# Nanobody variants against a response regulator receiver protein

The target is a response regulator receiver protein from Desulfovibrionales.

Target sequence: MDDTLRVLLVDDEESYLETAAKIFRRKGIDVELCSIGKNVVDILKDKRCQVVVLDLKMPGMTGQEVLREIKGSLPAVQVIILTGHATSDDAAVCLTSGAFDFLIKPIEMSHLLDRVKVAYEMWKLSSDT

Starting nanobody, numbered sequentially along the chain: QVQLVESGGGLVQPGGSLRLSCAASGFTFEGLIDGILGWFRQAPGQGLEAVAAILVDSGSAYYADSVKGRFTISRDNSKNTLYLQMNSLRAEDTAVYYCAARSSDPRRNSYSVQYWGQGTLVTVSS

All structures are computed, and every outcome is a prediction drawn from the modelled interface rather than a measurement.

## The binder loops around target S88 and D89

The first swap is Y62L in CDR2, where the binder's tyrosine hydrogen-bonds to target D89 and rests against D89, A92, V93 and T96. Following Y62L, the complex shows severely impaired predicted binding. No reliable bound arrangement emerges. Leucine is hydrophobic but has neither the flat ring nor the hydroxyl, so it probably cannot cover this helical surface and engage the aspartate as tyrosine does.

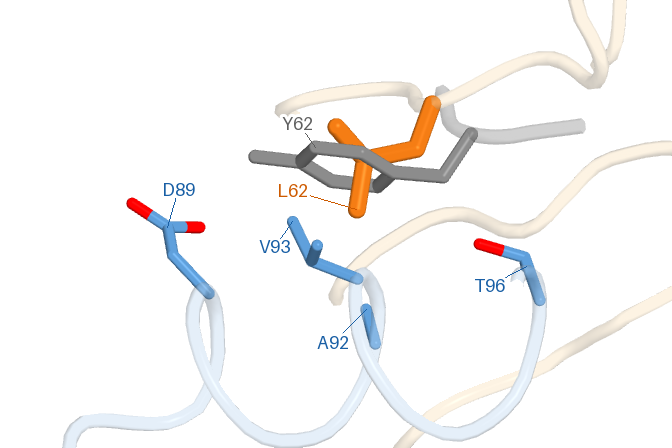
Y62L beside target D89, A92, V93 and T96, with the old side chain in gray, the new one in orange and target residues in blue. Each close-up shows one of several predicted models, with close polar atoms joined by dashes; the text follows the consensus of the predictions, so the two can differ.

D34Q alters a CDR1 aspartate that only grazes target S88. One would expect this variant to bind about as tightly as the current lead, which remains the starting design. Glutamine makes the same marginal contact, suggesting that the negative charge matters little here.

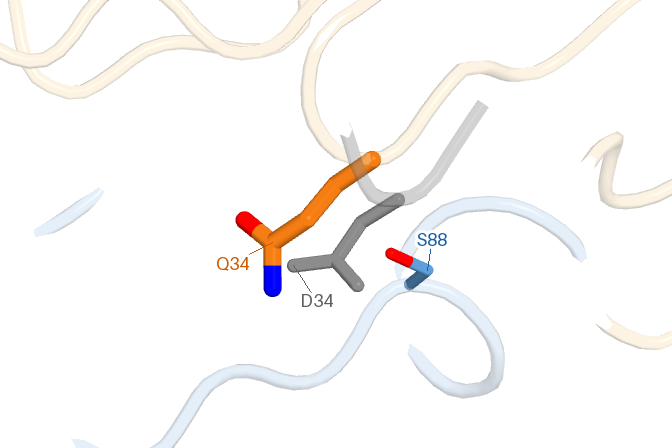
D34Q beside target S88.

I36L+Y62W changes the CDR1 isoleucine lying against target S88 together with the tyrosine that bonds to target D89. The mutant is classified by prediction as strongly affinity-reducing. It cannot be placed on the target with confidence. Tryptophan may be too bulky and lacks the hydroxyl, while leucine branches differently from isoleucine, but the two effects cannot be separated.

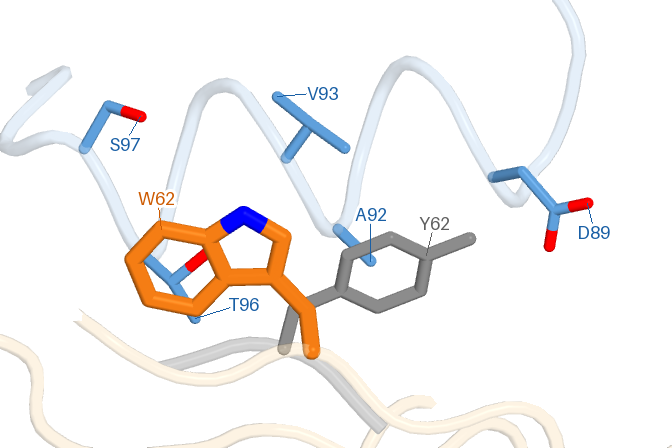
Y62W beside target D89, A92, V93, T96 and S97.

I36Y+S110L replaces the same isoleucine and a CDR3 serine that brushes target I104. Following these swaps, modelled binding is greatly impaired. The bound position becomes uncertain. An aromatic ring at binder position 36 could crowd the target helix, although the leucine may also contribute.

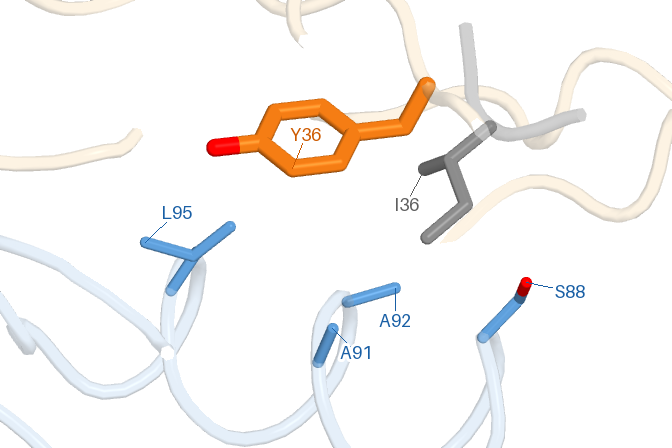
I36Y beside target S88, A91, A92 and L95.

Y62A+Y111L exchanges two binder tyrosines, one spanning the target helix from D89 to T96 and the other, in CDR3, meeting target S88 and A91. One would expect this variant to bind far more weakly than the current lead. No dependable complex is obtained. Alanine is too short to replace the ring at position 62, which could explain the result without any harm from Y111L.

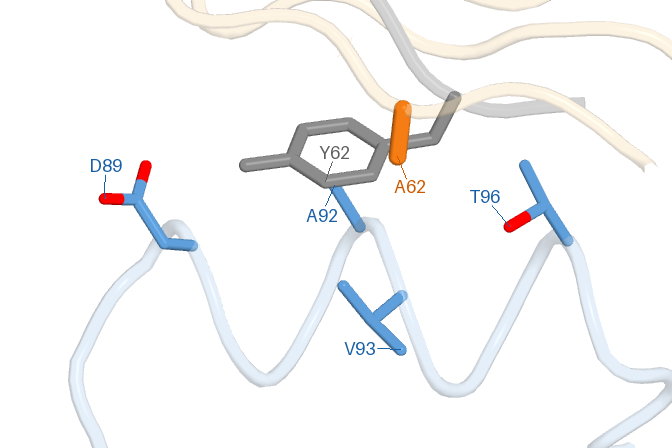
Y62A beside target D89, A92, V93 and T96.

S110M lengthens the CDR3 serine that lightly meets target I104. Its predicted classification is roughly affinity-neutral, and it is not carried forward. Methionine reaches target H111, but the new contact brings no clear benefit, perhaps because ordering a flexible side chain offsets the gain.

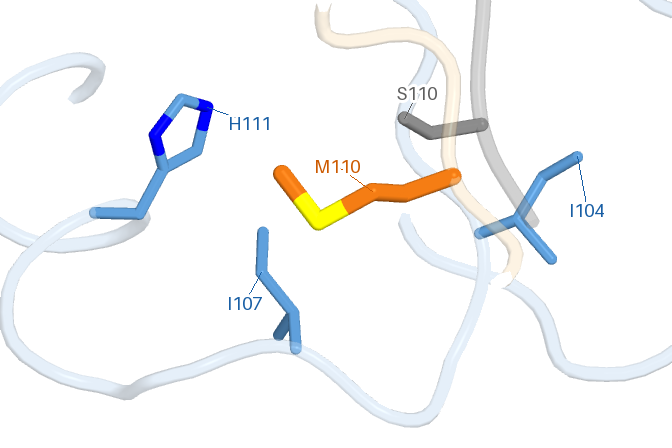
S110M beside target I104, I107 and H111.

Y62S puts serine in place of the tyrosine that covers target D89, A92, V93 and T96. Following Y62S, computed binding is severely impaired. The binder has no trustworthy placement. A hydroxyl alone appears insufficient, presumably because the ring both provides the packing surface and carries that hydroxyl out to target D89.

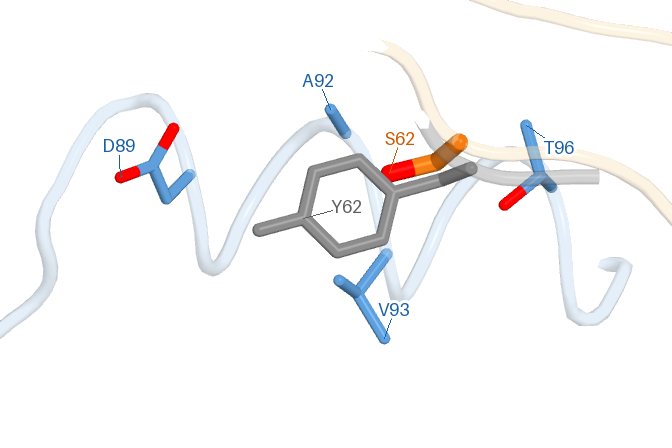
Y62S beside target D89, A92, V93 and T96.

L55Y changes a CDR2 leucine that sits against target S88 and D89. The variant would be expected to bind much more weakly than the current lead. Its contacts cannot be assigned reliably. A plausible reason is that the space beside the target helix admits a compact aliphatic group but not a long, rigid ring.

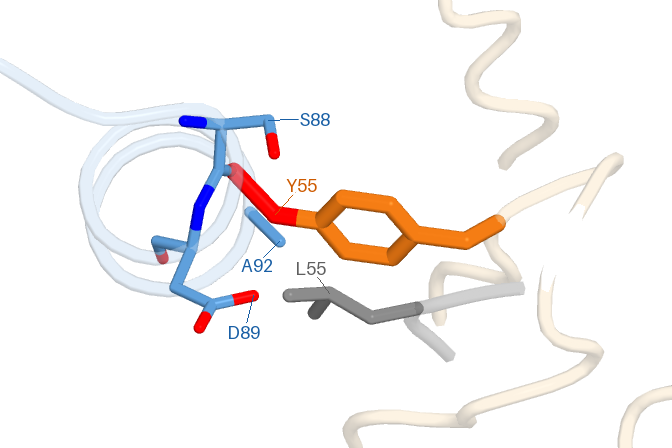
L55Y beside target S88, D89 and A92.

## CDR3, the target strand and the adjoining helix

S104Y replaces a CDR3 serine that has no persistent contact with the target. The prediction classifies this mutant as affinity-enhancing. Binder Y104 now lies against target I104, and the ring probably helps by covering a hydrophobic strand residue beyond the reach of serine. The S104Y variant becomes the current lead.

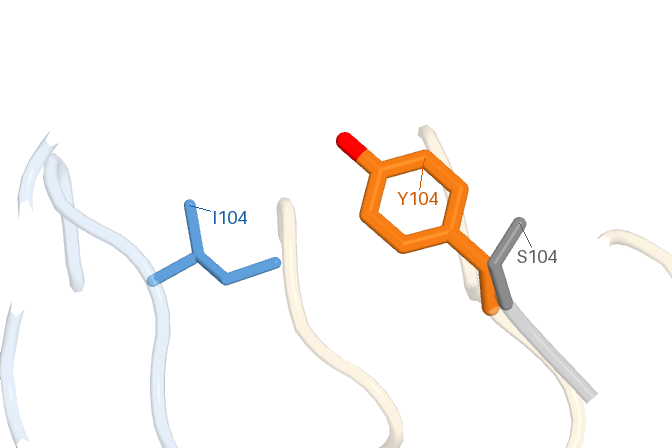
Binder S104Y beside target I104.

Y62T+N109F changes the tyrosine bonded to target D89 and a CDR3 asparagine resting on target I104. Following the pair, the complex shows greatly impaired predicted binding. No well-defined binding mode is found. The loss resembles that of every other mutant lacking binder Y62, so it says little about phenylalanine at position 109.

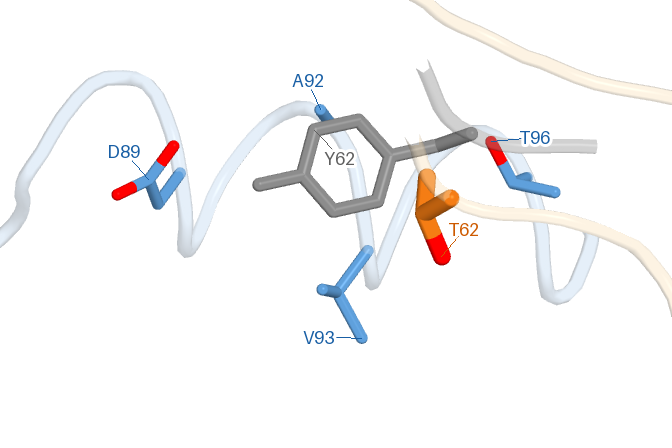
Y62T beside target D89, A92, V93 and T96.

Q114L alters a CDR3 glutamine that does not consistently touch the target. One would expect this variant to bind more tightly than the current lead. Leucine makes no lasting contact either, and a contact between binder L48 and target M122 disappears, so the contacts do not explain the gain. Q114L joins S104Y in the current lead.

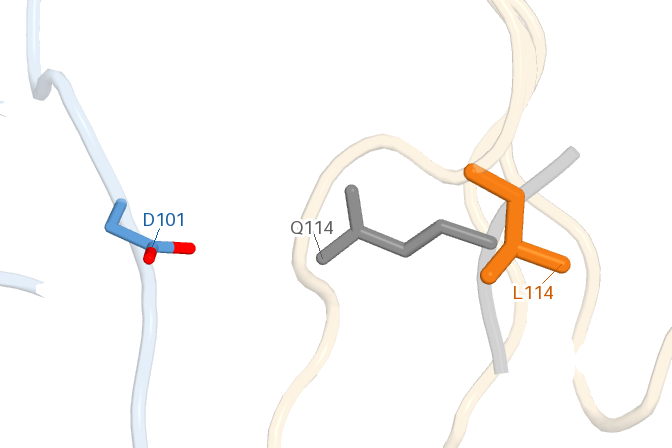
Q114L shown with target D101.

I36T replaces the CDR1 isoleucine next to target S88 with a smaller, polar residue. Its computed classification is strongly affinity-reducing. The model gives no credible docked position. Because threonine retains the β-branch, this single swap suggests that the size and nonpolar character of isoleucine matter.

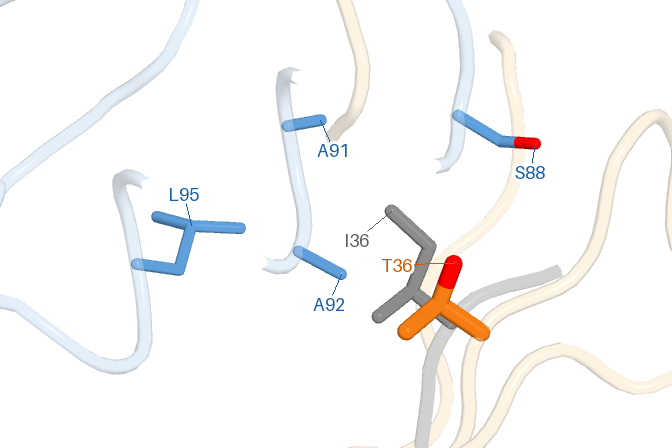
I36T beside target S88, A91, A92 and L95.

R108K+S110G changes two CDR3 residues: an arginine lying against target H111 and a serine that, in the current lead, skims target F102, L103 and H111. Following these swaps, predicted binding is severely impaired. Lysine still meets target H111 but sits near the like charge of target R115, while glycine only grazes the target strand. Binder Y104 loses its packing against target I104. New hydrogen bonds, from the backbone of binder R107 to target H111 and from binder N109 to the backbone of target I104, do not compensate. Repulsion and a looser loop may both contribute.

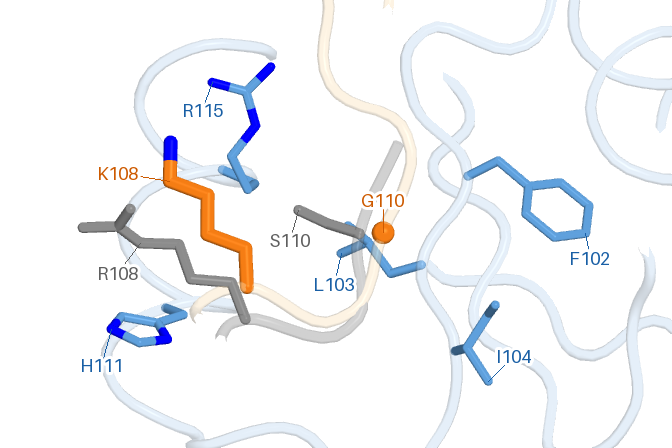
R108K+S110G beside target F102, L103, I104, H111 and R115.

## The surface around target S88, L95 and I104

L55I+Y111W alters the leucine beside target S88 and D89 and the tyrosine that now contacts target S88, A91, F102 and I104, with a main-chain hydrogen bond to F102. One would expect this variant to bind more tightly than the current lead. Binder I55 keeps the leucine's partners, while W111 adds target T87 and gives up the main-chain bond. The gain could reflect the broader ring, a better fit of isoleucine, or both. The pair is carried forward.

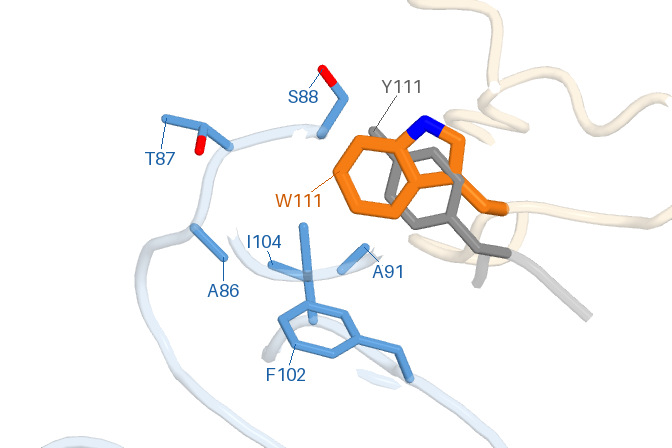
Y111W beside target T87, S88, A91, F102 and I104.

R102I+W111Y replaces a CDR3 arginine resting on target L95 and returns to tyrosine the tryptophan that contacts target T87, S88, A91, F102 and I104. This mutant is predicted to be affinity-enhancing. Binder Y111 regains the main-chain bond with target F102 and also hydrogen-bonds to the backbone of target S88. Binder I102 only brushes target L95, and binder I36 gains contact with target A92. Removing a long, charged side chain may let the loops settle more closely, although neither swap is tested alone. This variant becomes the current lead.

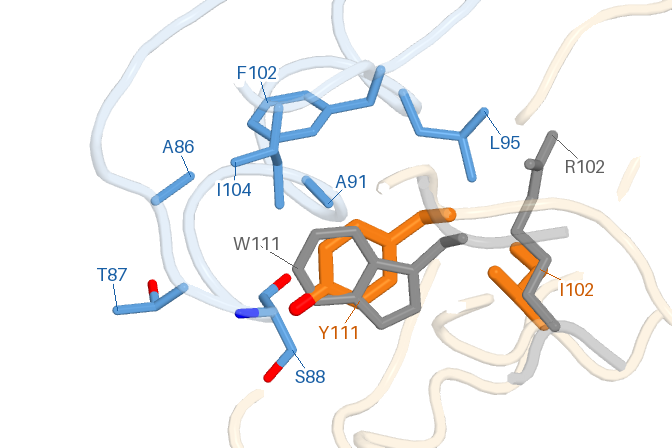
R102I+W111Y beside target S88, A91, L95, F102 and I104.

Y111M replaces that tyrosine, which bridges target S88 and A91 on the helix and F102 and I104 on the strand. Following Y111M, modelled binding is essentially unchanged, and the current lead keeps tyrosine. Methionine loses target S88 and I104 but retains A91, F102 and the main-chain bond, while binder I36 picks up target A91. In this background, a sizeable hydrophobic side chain seems sufficient without a ring or hydroxyl.

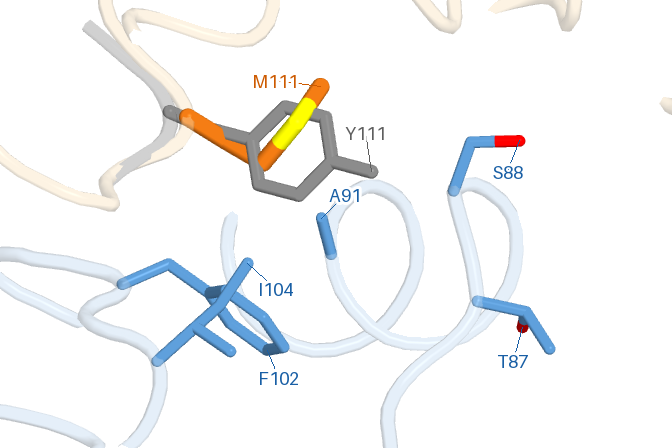
Y111M beside target T87, S88, A91, F102 and I104.

I102V shortens the binder isoleucine at the edge of target L95. The variant would be expected to bind about as tightly as the current lead, and it is not retained. Valine has no regular target contact, which suggests that the light touch on L95 contributes little.

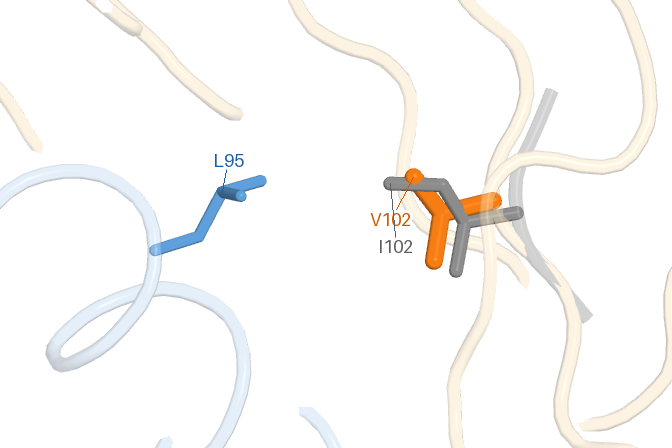
I102V beside target L95.

N109G removes a CDR3 side chain that lies against target I104 and hydrogen-bonds to the backbone of target P106. The predicted classification is affinity-reducing. Glycine preserves the main-chain bond with target I104 but loses both side-chain interactions. Those losses, perhaps with added loop flexibility, probably account for the decline, and asparagine stays.

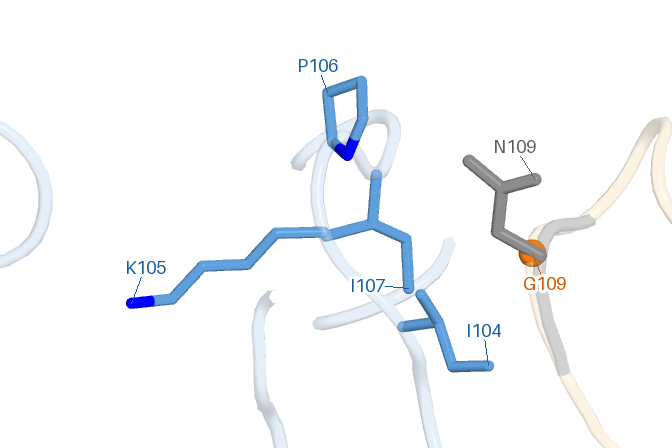
N109G beside target I104, K105, P106 and I107.

## The whole interface

The best design carries L55I+R102I+S104Y+Q114L. It is predicted to bind far better than the starting nanobody, and its interface is modelled with confidence.

Final sequence: QVQLVESGGGLVQPGGSLRLSCAASGFTFEGLIDGILGWFRQAPGQGLEAVAAIIVDSGSAYYADSVKGRFTISRDNSKNTLYLQMNSLRAEDTAVYYCAAISYDPRRNSYSVLYWGQGTLVTVSS

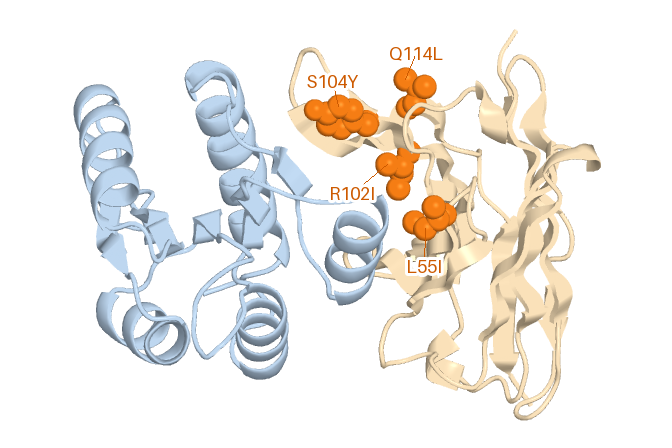
The whole final complex, with the target in pale blue, the binder in pale orange and side chains that differ from the start as orange spheres.

The predictions favor a binder that covers both the target's S88–T96 helical face and its F102–I104 strand. On the helix, they favor tyrosine at binder position 62, pairing a packing ring with a hydrogen bond to target D89, along with isoleucine at 36 and isoleucine or leucine at 55. Binder framework residues F40 and A50 also meet target L95, although neither is varied.

Along the strand, the predictions favor binder Y104 against target I104 and binder N109 bonding to the target backbone. Position 111 suits a large hydrophobic residue between helix and strand, with tyrosine and methionine performing similarly. Isoleucine and valine serve about equally at binder position 102, and leucine is favored over glutamine at 114 for reasons the contacts do not reveal.

The predictions argue against replacing binder Y62, placing a small polar residue at 36 or tyrosine at 55, and removing the side chain at 109. They also disfavor lysine at 108, near target R115, combined with glycine at 110.